# Fitting a minibinder to a CENP-V/GFA domain

How does a small protein grip a surface that mixes acidic loops, arginines, exposed backbone and hydrophobic side chains? Every polar group it buries gives up water and needs a new partner. That is the problem posed by this site on a CENP-V/GFA domain-containing protein from sordariomyceta.

Target: MATEQPRHDSSGSKDEAFTAVCHCGRVRVELPSKPTSLLECHCTVCYKYGALWAYFQRNDVVVTTASDTTLQAYIREDADCGLSFNRCGHCGCMMFWRGERTYAEGPYAGLEHKMGVNCRMLPKGEIEGIAKRVTKGPGN

Starting binder, 63 residues: MELVHEEKVDKEEFEDLPPHYLDPKAIASESGLDPNLKYKVEVEESEENGETVYTVRLYRIPQ

Backbone model:
Amino acid sequence: MATEQPRHDSSGSKDEAFTAVCHCGRVRVELPSKPTSLLECHCTVCYKYGALWAYFQRNDVVVTTASDTTLQAYIREDADCGLSFNRCGHCGCMMFWRGERTYAEGPYAGLEHKMGVNCRMLPKGEIEGIAKRVTKGPGN
Amino acid sequence: MELVHEEKVDKEEFEDLPPHYLDPKAIASESGLDPNLKYKVEVEESEENGETVYTVRLYRIPQ
């Protein structure tokens, strides 16, 4: 009768991962752990997205999309670092930024291993207790 | 080189900077300068009253 293994084979999912989801549900971003801090960057691109970033190693984050949608990327043309800002191609929610280029040295070294997840895409109750920091962004 | 922008960042903020914070072109664009000119960024670490402080400076490179 109750021979189905409940959720124990997904052990630790409640304690070890959080999933950011766009409004339409088509894009999901599974975090390796609960964010311990949120960064509200006020550079013009981040301010316009209204994002609350948490940083992770790219390979620790699992991104999935529904078969009928794609991610859409924006790379700001007034910067050299080549970050992509990725949104749901259906509902438009800004999901994460990611480093797309490999730099051997300099201020962008290792950027291709980093990812910033927009934690506004987590359930609102899950982020209310997380410390938030505001930065003015470069050029201030 | 001409210094065209300067800002101070405390240690806690510097350790959590967005990647493009030190991008010379992005700094120029965000501060109202022409991003198509050439720039160089320099970061100076100092200590004030036992606290680490970072000064981020943007210089325009003569063409």

All structures and binding changes here are computed, not measured. Each candidate is built on and compared with the template, the best design so far.

## Candidate 1: E to Q at position 12, K to R at position 25

Binder E12, in the first helix, forms a salt bridge with target R133. Binder K25, in the second, lies along the target's E77–D80 loop.

Here is the call for this pair: predicted binding is up, and both swaps enter the template. Q12 loses the bridge, while R25 adds one to target D80 and a hydrogen bond to the A79 backbone. Arginine plausibly suits this acidic loop, but neither swap can be credited alone.

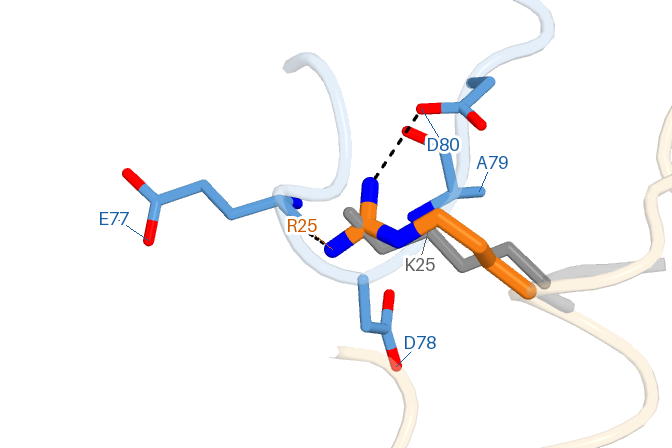
K to R at position 25 beside target E77–D80, with the old side chain gray, the new orange and target residues blue. Each close-up shows one of several predicted models, with close polar atoms joined by dashes; the discussion ignores those that don't recur across predictions.

## Candidate 2: D to E at position 16

Binder D16, in the first helix, pairs with target R133.

After this swap, the binder is predicted to match the template in affinity, so D16 stays. E16 keeps the salt bridge, and its extra length apparently adds little here.

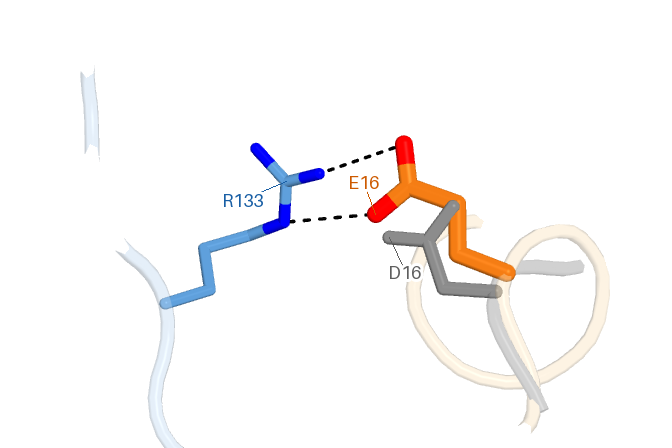
D to E at position 16, beside target R133.

## Candidate 3: D to L at position 23

Binder D23, between the helices, hydrogen-bonds to the backbone of target D80 and C81.

For predicted binding, leucine is harmful, and is dropped. It touches target A79, Y103 and Y108 but cannot make those bonds, which probably outweigh any repulsion between D23 and target D80.

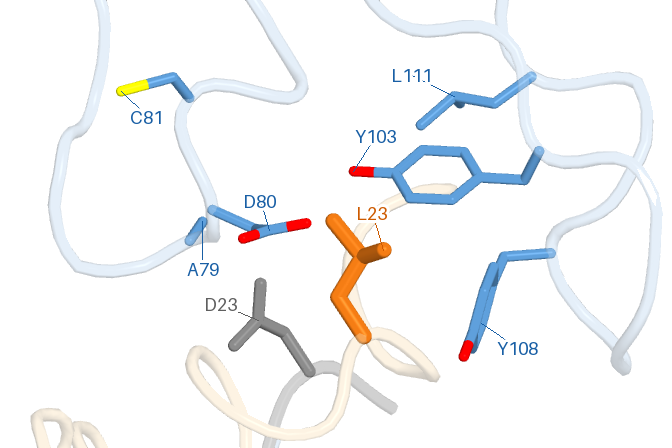
D to L at position 23, near target A79–C81, Y103 and Y108.

## Candidate 4: H to F at position 20

Binder H20, in the first helix, rests against target C43 and P138.

This candidate is predicted to bind better, and becomes the template. F20 keeps both contacts and adds target C81, suggesting that a nonpolar ring suits this cysteine-rich patch.

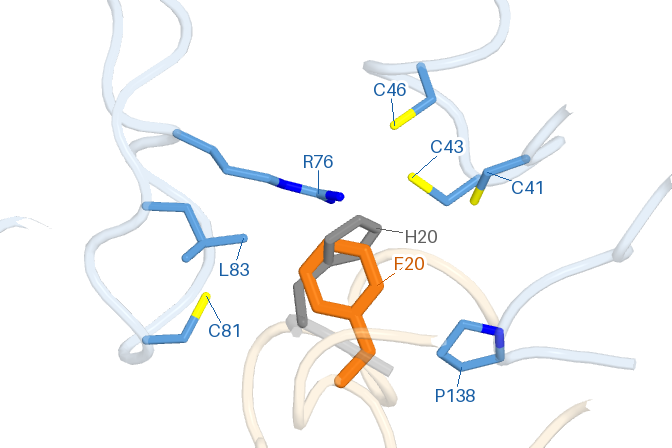
H to F at position 20, near target C43, C81 and P138.

## Candidate 5: D to S at position 23

Binder D23 now hydrogen-bonds to target Y108 through its side chain, as well as to the D80 and C81 backbone.

The consequence of serine is that modelled binding worsens greatly, so D23 stays. Only the bond to target D80 survives. A lone hydroxyl seems unable to replace a carboxylate's network.

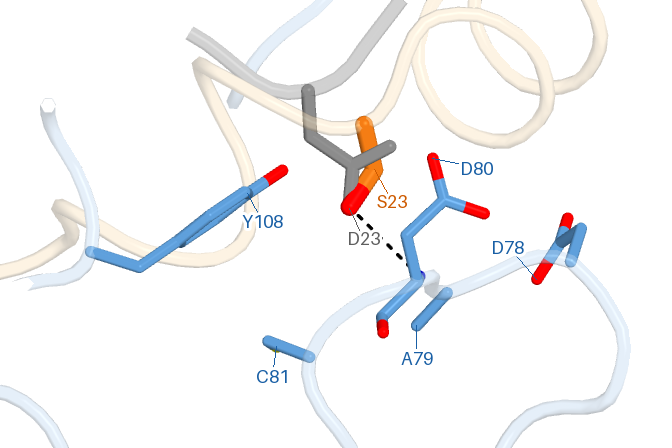
D to S at position 23, near target D80, C81 and Y108.

## Candidate 6: E to V at position 7, A to W at position 26

Binder E7, in the first strand, hydrogen-bonds to the backbone of target G139. Binder A26, in the second helix, touches target A79.

The call for this pair: predicted binding is flat, and the template stands. V7 loses the hydrogen bond, while W26 spreads across target residues including C43, R76, L83 and F85. Gains and losses may cancel, or neither swap may matter.

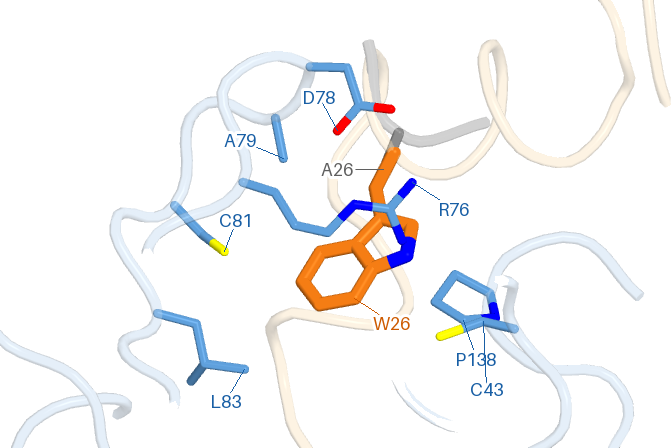
A to W at position 26, near target C43, R76, A79 and L83.

## Candidate 7: D to E at position 16

Binder D16 still pairs with target R133, but the template now carries F20.

After this swap, the binder shows a predicted gain in affinity, and E16 is kept. It holds the bridge and also reaches target L39. That contact, absent in candidate 2, may explain why the same swap fares differently in a new background.

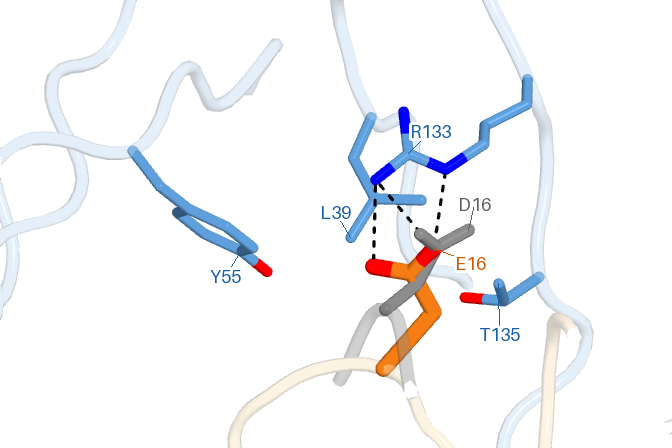
D to E at position 16, near target L39 and R133.

## Candidate 8: L to Q at position 17

Binder L17, in the first helix, touches target K114, and its backbone hydrogen-bonds to target Y55.

For modelled binding, glutamine is detrimental, so L17 stays. Q17 gives up those contacts for target L39 and C41, nonpolar company that probably suits an amide poorly.

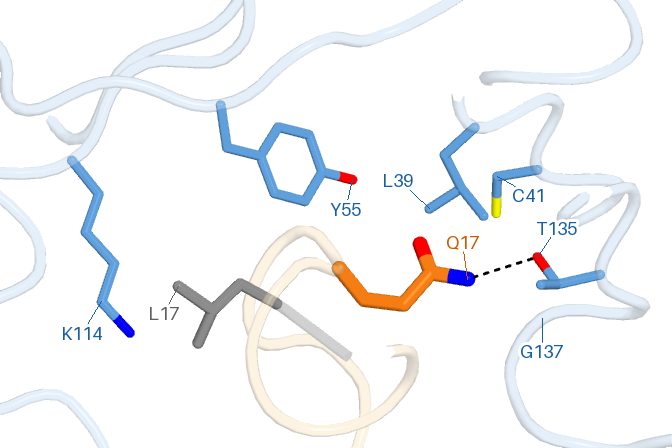
L to Q at position 17, near target L39, C41, Y55 and K114.

## Candidate 9: R to Y at position 25

Binder R25 pairs with target D80 and hydrogen-bonds to the E77 and A79 backbone.

The tyrosine candidate is predicted to bind far worse, and is discarded. Y25 merely leans on target D80. The lost charge and hydrogen bonds are the likely cause.

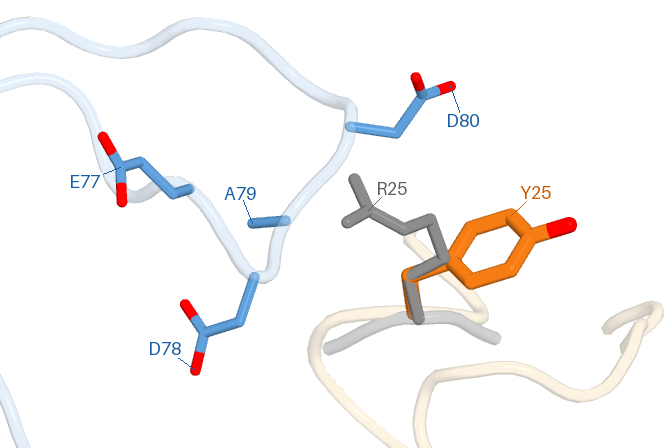
R to Y at position 25, beside target E77–D80.

## Candidate 10: R to N at position 25

Binder R25 again starts out stretched along the target's E77–D80 loop.

With asparagine, computed binding worsens sharply, and R25 stays. N25 hydrogen-bonds to target D80 but loses the salt bridge and backbone bonds. Together with tyrosine, this suggests a need for both reach and positive charge.

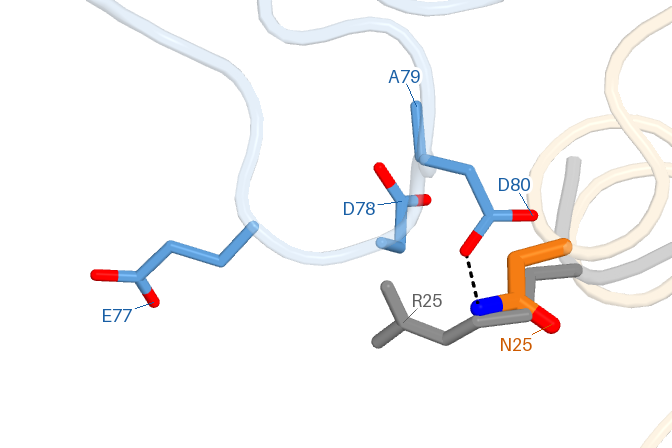
R to N at position 25, beside target E77–D80.

## Candidate 11: E to D at position 16, E to R at position 30

Binder E16 contacts target L39 and R133. Binder E30, in the second helix, hydrogen-bonds to target T44 and pairs with target R76.

Here the call is that predicted binding is far down, and neither swap is kept. No reliable bound arrangement emerges, so new contacts cannot be read. Earlier templates tolerate D16, which points to R30, perhaps repelled by target R76.

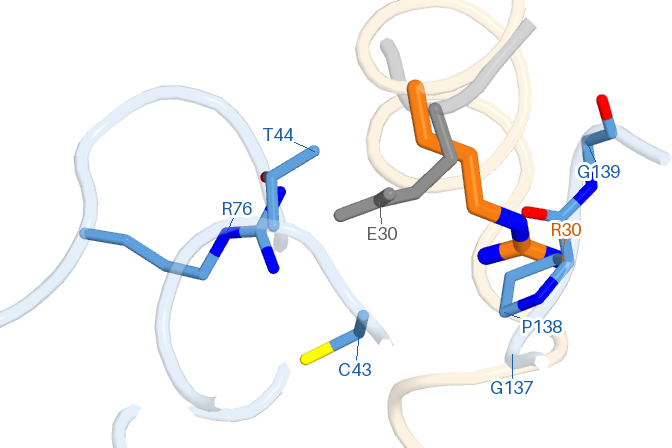
E to R at position 30, overlaid on the earlier design's pose, near target T44 and R76.

## Candidate 12: D to W at position 23

In this template, binder D23 hydrogen-bonds to target Y108 and the D80 backbone.

After this swap, a large loss in affinity is expected, so the template stands. W23 reaches target G82 and L83 and bonds to Y103, but loses aspartate's hydrogen bonds. Added bulk apparently cannot replace them.

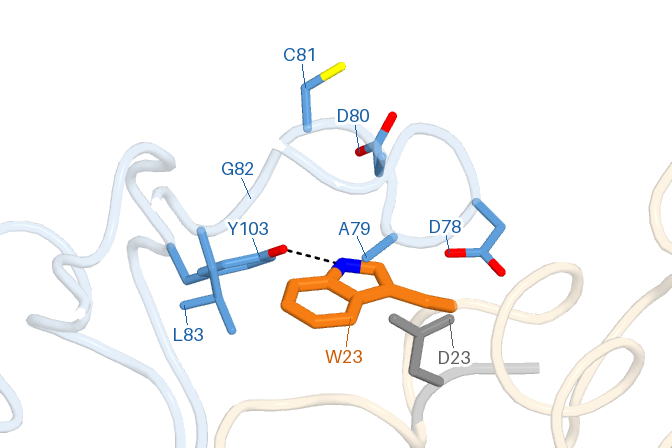
D to W at position 23, near target D80, G82, L83 and Y103.

## Candidate 13: I to Y at position 27

Binder I27, in the second helix, sits against target P138.

For predicted binding, tyrosine is harmful, and I27 stays. Y27 keeps that contact and adds target G139, while other contacts shift both ways. They offer no clear explanation.

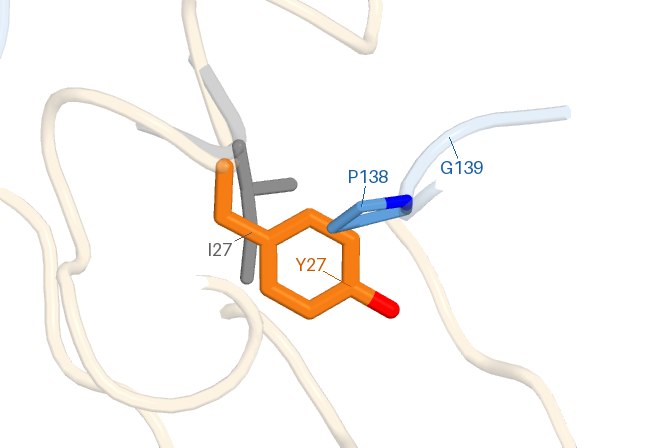
I to Y at position 27, beside target P138 and G139.

## Candidate 14: E to D at position 16, E to Y at position 30

Binder E16 pairs with target R133, while binder E30 engages target T44 and R76.

This candidate is predicted to bind far worse, and is dropped. Its placement is too uncertain to give contacts. Since tyrosine is neutral, losing E30's polar partners is a likelier common cause here and in candidate 11 than repulsion alone.

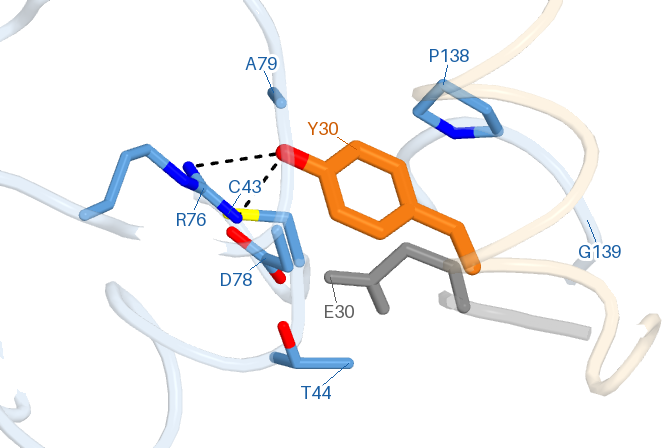
E to Y at position 30, near target C43, T44 and R76.

## Candidate 15: L to R at position 22

Binder L22, ending the first helix, touches target P107.

The consequence of arginine is that modelled binding worsens, so L22 stays. R22 touches the same proline, leaving the contacts uninformative, though a charge without a partner may be costly.

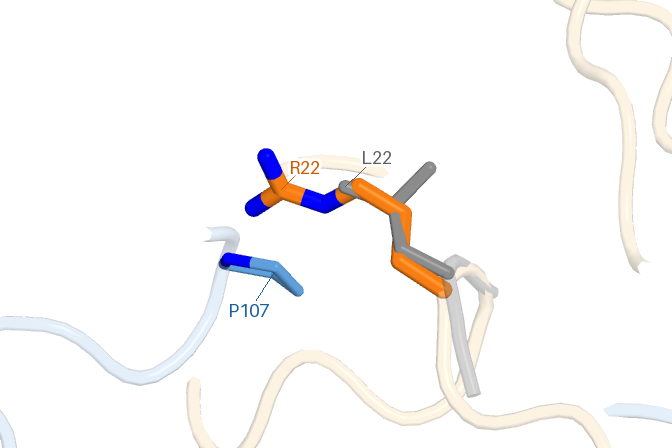
L to R at position 22, beside target P107.

## Candidate 16: P to M at position 18

Binder P18, in the first helix, lies against target L83 and L111.

The call for methionine: predicted binding is up, and the swap is kept. M18 contacts target Y108 and L111, while binder F14 gains target Y108 and binder L17 gains target L39. A flexible hydrophobic side chain may let the helix settle more snugly.

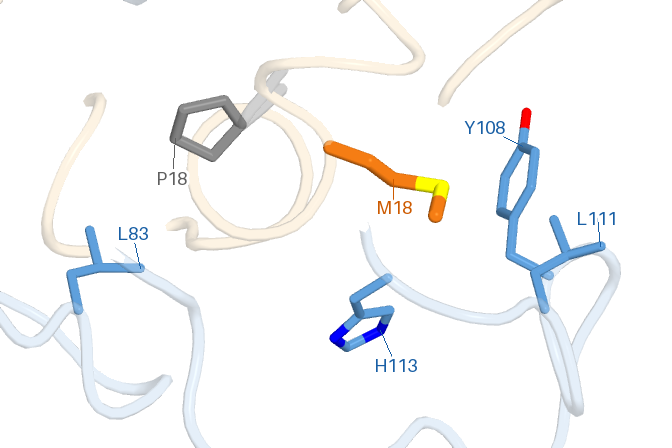
P to M at position 18, near target L83, Y108 and L111.

## What this target wants

The best design is candidate 16, which carries Q12, E16, M18, F20 and R25 and is predicted to bind far better than the start.

Final binder: MELVHEEKVDKQEFEELMPFYLDPRAIASESGLDPNLKYKVEVEESEENGETVYTVRLYRIPQ

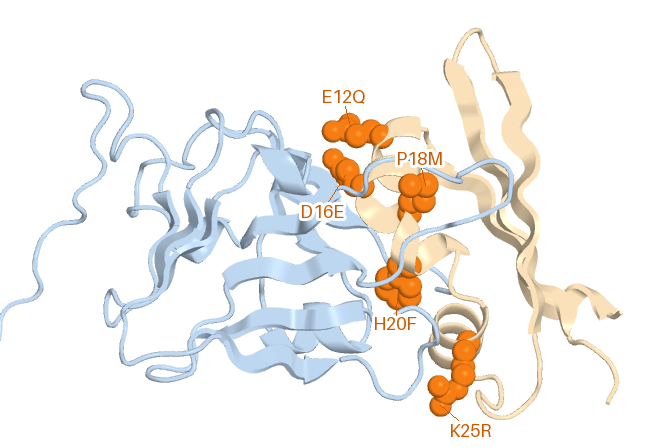
The final complex, with the target pale blue, the binder pale orange and side chains that differ from the start as orange spheres.

The predictions favor precisely matched polar side chains on the binder: aspartate at 23 for the backbone of target D80 and C81, arginine at 25 for the acidic loop, and glutamate at 30 for target T44 and R76. At 16, an acid pairs with target R133, with glutamate preferred once F20 is present.

They also favor a hydrophobic first helix: leucine at 17 against target L39, Y55 and W97, methionine at 18 against Y108 and L111, phenylalanine at 20 against C43, L83 and P138, and leucine at 22 against Y103 and Y108.

They argue against glutamine at 17, arginine at 22, tyrosine at 27, and above all against giving up the polar networks at 23, 25 and 30, even for a side chain that touches more of the target.